The target is the thiol:disulfide interchange protein DsbD N-terminal domain-containing protein from Terriglobus.

Target sequence: MQFAQKYSVAVVFVLSCLCWKAQAQRPSEVVKWSTEVTKATTTATQLTLSATVADGWHIYALSQPAGGPTPLKISVPSNSSYVLQAPVTDTSVVRHFDSNFNMETVYYLKAANFNLTLKPAGATAAETTPIDVRYQACSDRLCLPPYTAHLTASLKRR

Starting binder: DEEKREKEIRELYQIFLRAANAFFDDLLDFVENNEDEDEEEIEEIEDMEEEFWLDLNEIYLSLLSQ

Co-folded model of the target and the binder:
């Protein structure tokens, strides 16, 4: 255990240096998106879009005060085989004074889930669909740029 | 005095952060509502937005560390 303690100290020192250099993170590093089909019929497909948000960060919700953070926007490109209906979520928001914007804002911590309904736009239905998610993540003291995650969702239920 | 300096730097950051969000969100809304929506133009605006934020954040973090 004594020689393992030496290596543990060196590993901790190296990890601490790396954490110092990672303070200016990118939006894709602090928010991960995933999709899962929950129901598929000939007239509509339902899927869950899920965000996982890194500790110390938050993403702003679908609606925000004017002059505040970029609100969350979930869309499907106009050239897609599908039309997205209005997203629905049961995920609770935090409503709190935001020191980055000097105003009350509404955001998600840790995770958020959105129920999406997709209807075919025409006669041909693809087995996948692009989904664009524009979001902004901030910590208590730093904001990352608004960013658009370009997802490809599989519409085949397993 | 160091606490006062940090507060003033954060207040300036708030001003530029809010101005950037307002400007780029309005610009993207305008382009996206055009009948001839141009994905290249949208991507160019989003790239400019990212470059602005990277510069803003670099300056801000540098000032806080002094």
């Amino acid at each position: 255990m004594q020689f393992a303690q030496k290596y543990s100290v060196a590993v901790v020192f190296v990890l601490s240096c790396l954490c110092w250099k990672a303070q200016a993170q990118r939006p894709s590093e602090v928010v991960k998106w995933s999709t899962e089909v929950t129901k598929a019929t000939t007239t509509a497909t339902q899927l869950t879009l899920s965000a996982t948000v890194a500790d110390g960060w938050h993403i702003y919700a679908l609606s925000q005060p004017a002059g505040g953070p970029t609100p969350l926007k979930i869309s499907v490109p106009s050239n897609s085989s599908y039309v997205l209906q209005a997203p629905v979520t049961d995920t609770s928001v935090v409503r709190h004074f935001d020191s980055n914007f000097n105003m009350e804002t509404v955001y998600y911590l840790k995770a958020a889930n959105f129920n999406l309904t997709l209807k075919p736009a025409g006669a041909t239905a693809a087995e996948t669909t692009p989904i664009d998610v524009r979001y902004q993540a901030c910590s208590d003291r730093l904001c990352l740029p608004p960013y658009t995650a370009h997802l490809t969702a599989s519409l085949k239920r397993r | 005095d160091e606490e006062k300096r940090e507060k003033e730097i954060r207040e300036l950051y708030q001003i530029f952060l809010r101005a950037a969000n307002a400007f780029f969100d309005d610009l993207l809304d305008f382009v996206e509502n055009n009948e001839d929506e141009d994905e290249e133009e949208i991507e160019e605006i989003e790239d400019m937005e990212e470059e602005f934020w990277l510069d803003l954040n670099e300056i801000y973090l540098s000032l806080l560390s002094q």

All structures here are computed, and so is every verdict on whether an edit strengthens, weakens or maintains binding; nothing is measured.

## Trial 1: Q14H

With Q14H, in the binder's first helix, predicted binding is weaker than for the starting design. Gln14 hydrogen-bonds to the backbone of target Ser99. Histidine keeps that bond, adds one to the Asn100 backbone and rests against both residues, but binder Asp25 loses its hold on target Thr70. The ring may fit this loop at a cost farther along the helix.

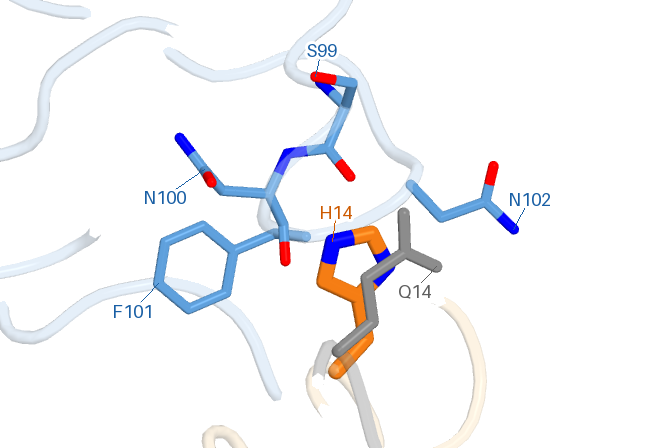
Q14H beside target Ser99, Asn100, Phe101 and Asn102, with the old side chain gray, the new one orange and target residues blue. Each close-up shows one of several predicted models, with close polar atoms joined by dashes; the text goes by what most predictions agree on, which may be fewer bonds.

## Trial 2: E46K

E46K, in the second helix, is computed to be unfavorable. Glu46 forms a salt bridge with target Arg134 and a hydrogen bond with Thr148, whereas lysine only grazes them. Placing a positive charge beside an arginine is the likely problem.

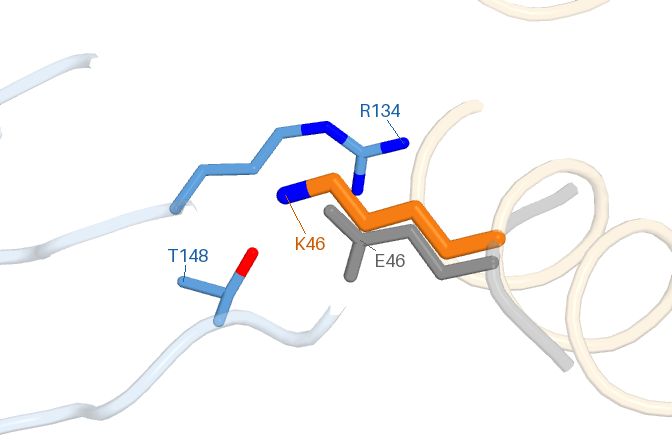
E46K with target Arg134 and Thr148.

## Trial 3: Q14N

Predicted binding is weaker with Q14N. The shorter amide still reaches the backbone of target Ser99 and also touches Asn100. However, binder Arg18 loses its hydrogen bond to the target Phe101 backbone, and binder Asp25 no longer rests against target Thr70. Shortening the side chain may shift how the helix sits.

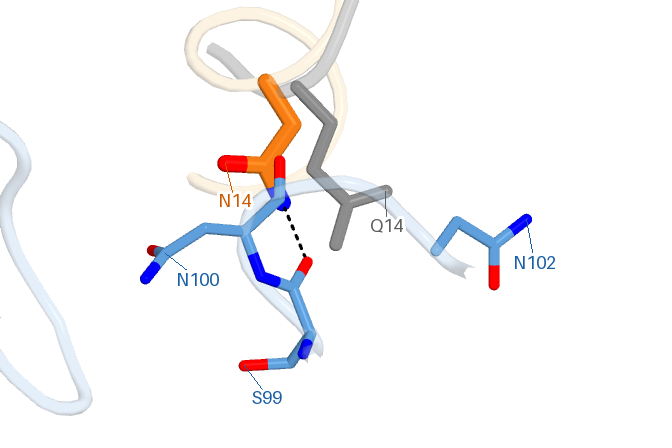
Q14N with target Ser99, Asn100 and Asn102.

## Trial 4: E50F

E50F makes predicted binding much stronger and becomes the running best. In the second helix, Glu50 formed a salt bridge with target Arg26. Phenylalanine gives that up and nestles against target Pro27, Pro145 and Tyr147. These rings offer a largely nonpolar surface, and covering it is probably worth more than an ion pair that competes with water.

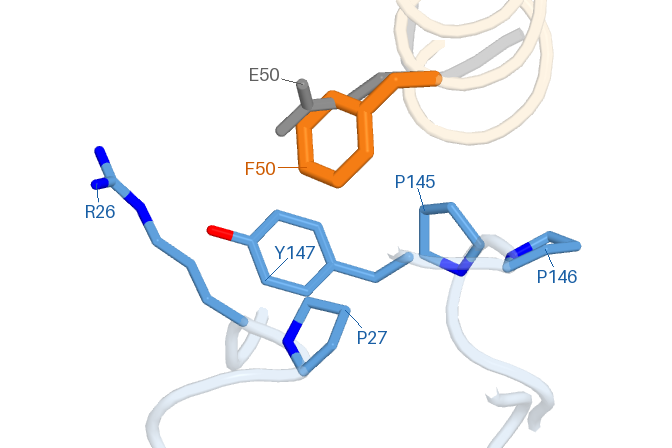
E50F with target Arg26, Pro27, Pro145, Pro146 and Tyr147.

## Trial 5: D25N

Added to E50F, D25N is computed to be favorable, and the running best now carries both edits. Asp25, in the first helix, had a salt bridge with target Arg134; asparagine hydrogen-bonds to both Arg134 and Thr70. Binder Asn21 also gains a bond to Thr70, and binder Arg10 gains bonds to target Asn100 and the Ser99 backbone. An amide can both donate and accept hydrogen bonds, which may suit this spot better than a carboxylate.

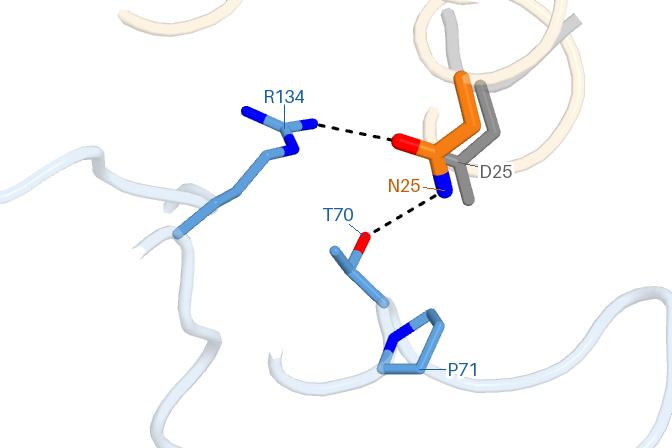
D25N with target Thr70, Pro71 and Arg134.

## Trial 6: L54T

L54T leaves predicted binding about the same and is not kept. Leu54, in the second helix, only brushes target Pro145, and threonine makes no lasting contact. Binder Phe50 loses touch with target Pro27 and Tyr147, and the contacts do not explain why that costs so little.

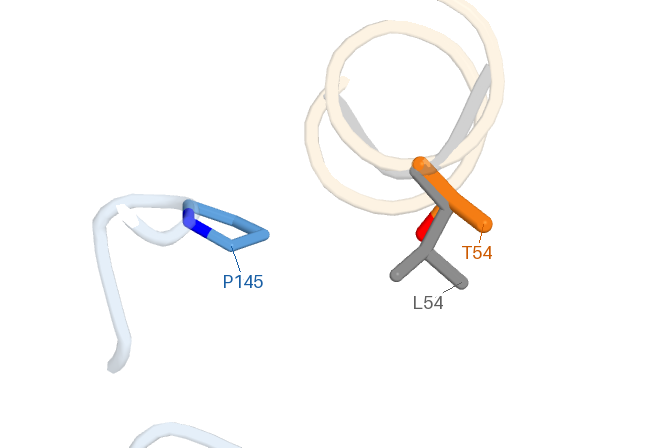
L54T with target Pro145.

## Trial 7: Q14H

On the running best with Phe50 and Asn25, Q14H gives much weaker predicted binding. Like glutamine, histidine bonds to the backbone of target Ser99 and lies against Asn100. One helical turn away, though, binder Arg10 loses its hydrogen bonds to both residues. The bulkier ring may disturb the way these neighbors share the loop.

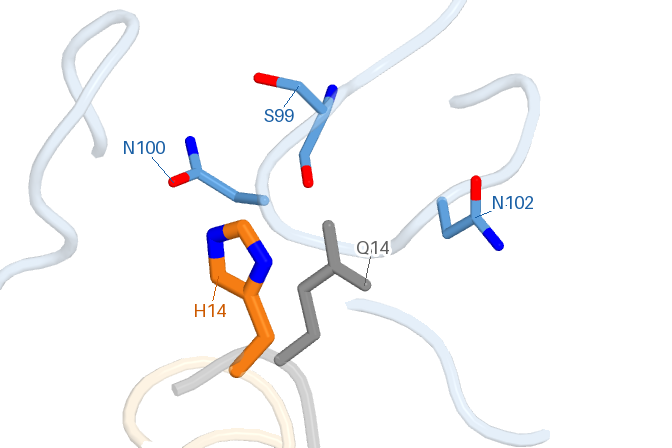
Q14H with target Ser99, Asn100 and Asn102.

## Trial 8: E58D

Predicted binding is essentially unchanged by E58D, so Glu58 stays. Neither acid at this second-helix position holds a steady contact with the target. Binder Arg10 loses its bond to the side chain of target Ser99, with no evident penalty.

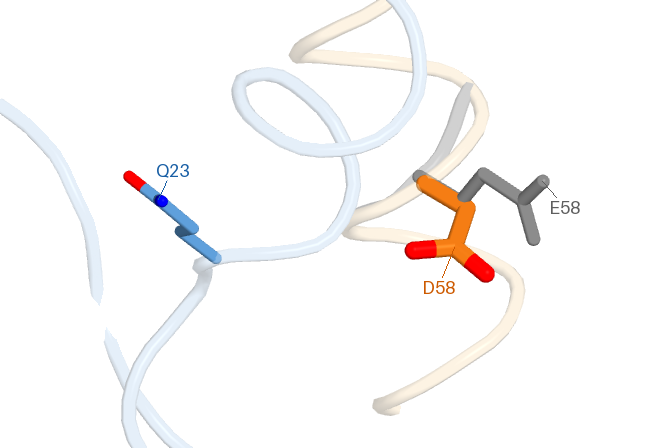
E58D with target Gln23.

## Trial 9: Y13F

Y13F is computed to be strongly unfavorable. Tyr13, in the first helix, leans on target Leu142 and hydrogen-bonds to the Cys143 backbone. Phenylalanine keeps neither contact, and binder Arg10 also lets go of target Ser99 and Asn100. Since only the hydroxyl is removed, its bond probably anchors the ring and steadies this end of the interface.

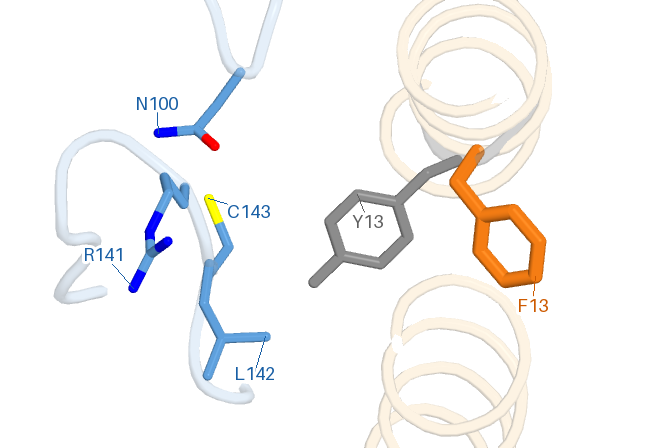
Y13F with target Asn100, Arg141, Leu142 and Cys143.

## Trial 10: R10A

R10A weakens predicted binding. From the first helix, Arg10 spans two target loops, bonding to Ser99 and Asn100 in one and the Arg141 backbone in the other. Alanine reaches neither, and binder Arg18 loses its bond to the target Gly67 backbone. The arginine's bonds apparently outweigh any repulsion from the like charge of target Arg141.

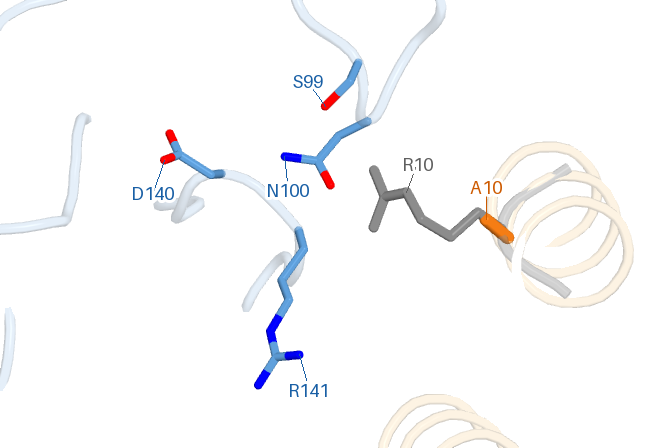
R10A with target Ser99, Asn100, Asp140 and Arg141.

## Trial 11: L17F

Predicted binding is far weaker with L17F. Leucine and phenylalanine at this first-helix position both press against target Asn100, Phe101 and Cys143, but their neighbors rearrange. Binder Arg10 trades the target's Ser99 backbone for that of Asp140, binder Arg18 trades Gly67 for Ser99 and Asn100, and binder Tyr13 comes off target Leu142. The ring is probably too bulky for a space that leucine already fills.

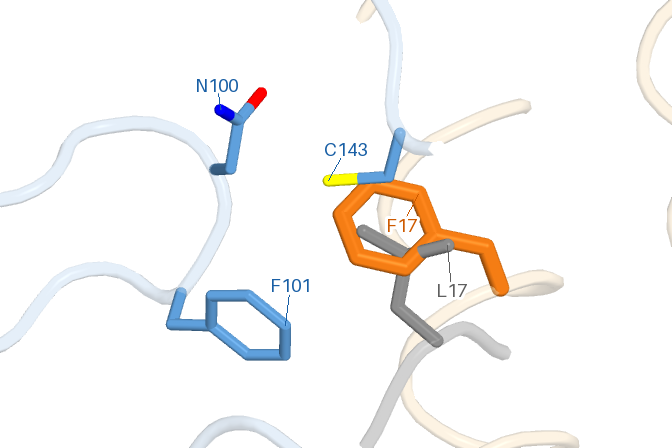
L17F with target Asn100, Phe101 and Cys143.

## Trial 12: L54V

L54V is computed to be roughly neutral and is not carried forward. In place of leucine's faint contact with target Pro145, valine meets target Lys21, as does binder Glu58. Together with the threonine result, this suggests that position 54 contributes little.

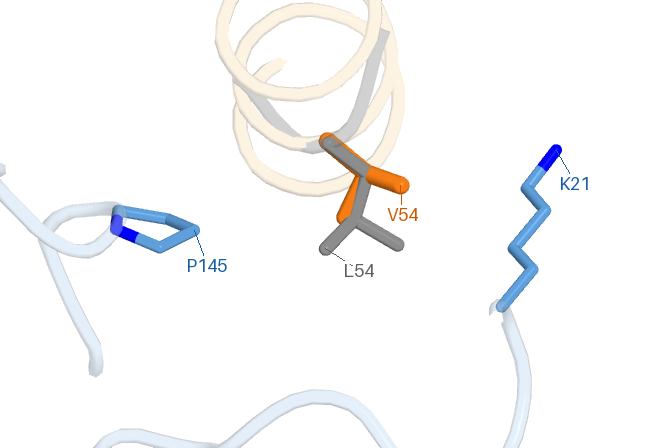
L54V with target Lys21 and Pro145.

## Trial 13: Q14N

Q14N, now with Phe50 and Asn25 present, is computed to be unfavorable. Asparagine preserves glutamine's contacts with target Ser99 and Asn100. Binder Arg10, however, exchanges its bonds to the target's Ser99 and Arg141 backbones for one to Asp140, and binder Leu17 leaves target Asn100. New contacts from binder Phe50 to target Arg26 and binder Leu61 to target Ala24 do not compensate. Glutamine's length and flexibility may be what keeps its neighbors in place.

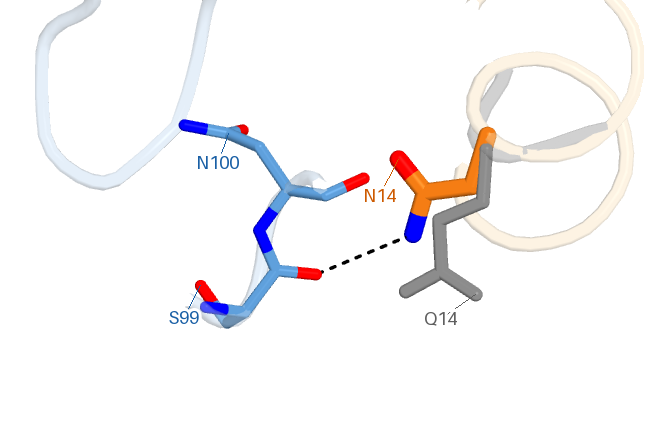
Q14N with target Ser99 and Asn100, the old binder laid onto the new pose.

## Trial 14: N57V

With N57V, predicted binding becomes much weaker. Asn57, in the second helix, touches target Leu142 and hydrogen-bonds to the Cys143 backbone. Valine keeps the Leu142 contact but cannot make the bond, probably leaving a polar backbone group without a partner. Binder Arg10 and Leu17 also lose contacts with the target loop around Asn100.

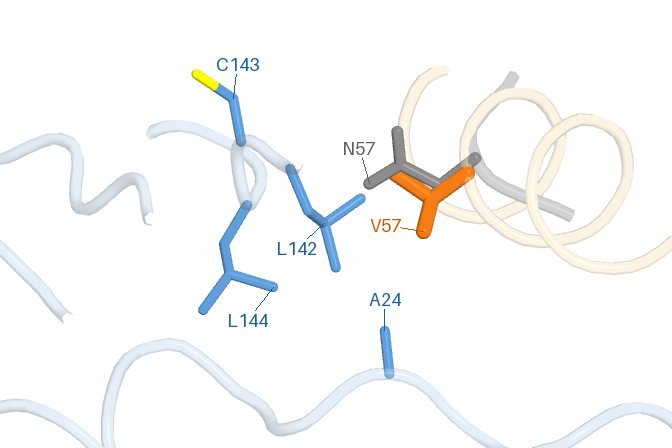
N57V with target Ala24, Leu142, Cys143 and Leu144.

## Trial 15: E37T

E37T makes no appreciable difference to predicted binding, and the running best stands. The position lies in the loop between the binder's helices, where neither glutamate nor threonine engages the target steadily.

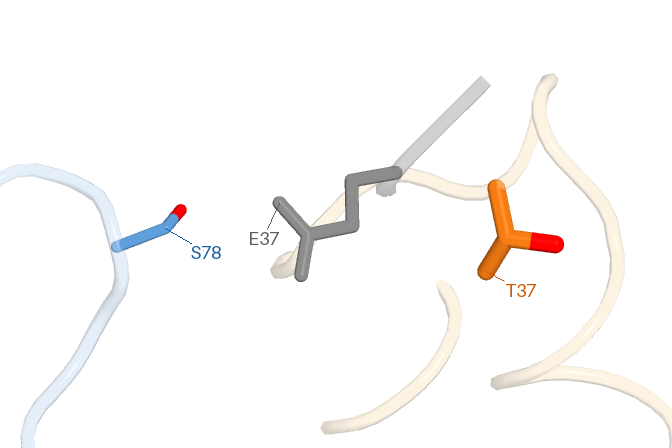
E37T with target Ser78.

## Trial 16: E49D

Predicted binding is weaker after E49D. Glu49, in the second helix, forms a salt bridge with target Arg134 and lies against Pro146. Aspartate has the same charge but holds neither, probably because it is too short. Binder Glu32 and Leu28 take up contacts with Arg134, and binder Phe24 with Pro146, while binder Arg10, Arg18 and Asn21 lose hydrogen bonds to the target.

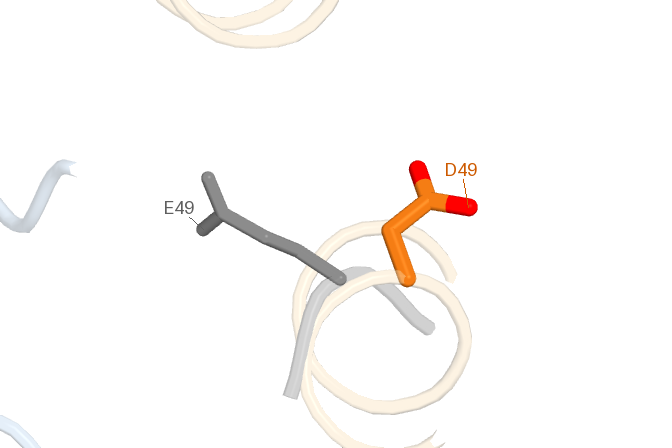
E49D, with the old binder laid onto the new pose and no target residue near enough to draw.

## Trial 17: L28N

The edit L28N is computed to be unfavorable. Leu28, in the first helix, only skims target Arg134, and asparagine makes fuller contact. Other gains include a salt bridge from binder Glu51 to target Arg26, but binder Arg10 loses bonds to target Ser99 and Asn100, and binder Arg18 no longer lies against target Phe101. Asparagine favors helices less than leucine does, which could unsettle this one.

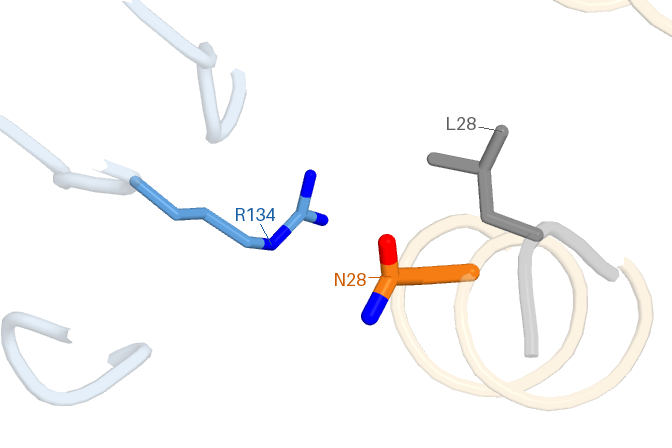
L28N with target Arg134, the old binder laid onto the new pose.

## Trial 18: E58V

Predicted binding holds about level with E58V, which is not kept. Valine, like glutamate and aspartate here, finds no steady partner on the target. Binder Phe50 loses contact with target Tyr147 at no clear cost.

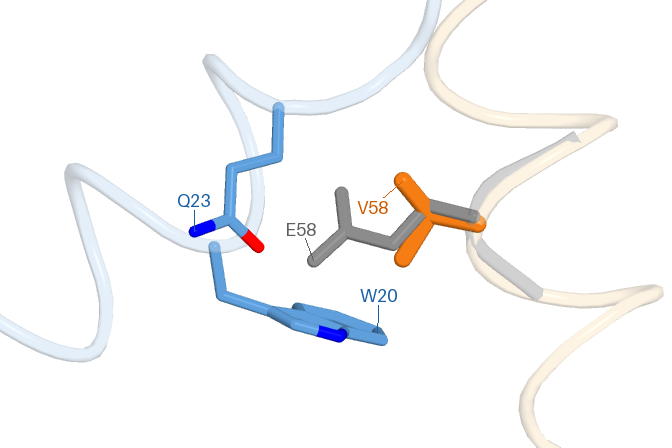
E58V with target Trp20 and Gln23.

## What the target wants

The best design overall carries E50F and D25N. Its predicted binding is much stronger than that of the starting binder, and its interface is modelled with confidence.

Final binder: DEEKREKEIRELYQIFLRAANAFFNDLLDFVENNEDEDEEEIEEIEDMEFEFWLDLNEIYLSLLSQ

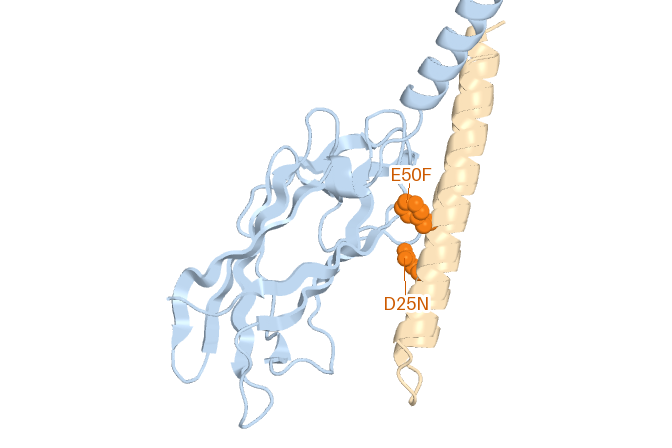
The final complex, with the target pale blue, the binder pale orange and the side chains changed from the start as orange spheres.

The predictions favor an aromatic ring at binder position 50, against target Pro27, Pro145 and Tyr147, and a neutral amide at 25, between target Thr70 and Arg134. They also favor hydrogen bonds to the backbone of target Cys143, supplied by binder Tyr13 and Asn57. Toward the target's Ser99 to Phe101 loop, they prefer arginine at binder position 10, glutamine at 14 and leucine at 17. Near target Arg134, they favor keeping binder Glu46, Glu49 and Leu28.

Binder Arg18, Asn21, Trp53 and Tyr60 also carry the modelled interface, as do salt bridges from binder Glu6 to target Arg141 and binder Glu32 to target Lys73, though none was edited. Positions 37, 54 and 58 tolerate the substitutions tried without gain.

The predictions argue against removing the polar group at 13 or 57, adding bulk at 17, truncating 10, placing a positive charge at 46, or shortening the side chain at 14 or 49. They also disfavor histidine at 14 and asparagine at 28, where extra local contacts come with losses elsewhere on the interface.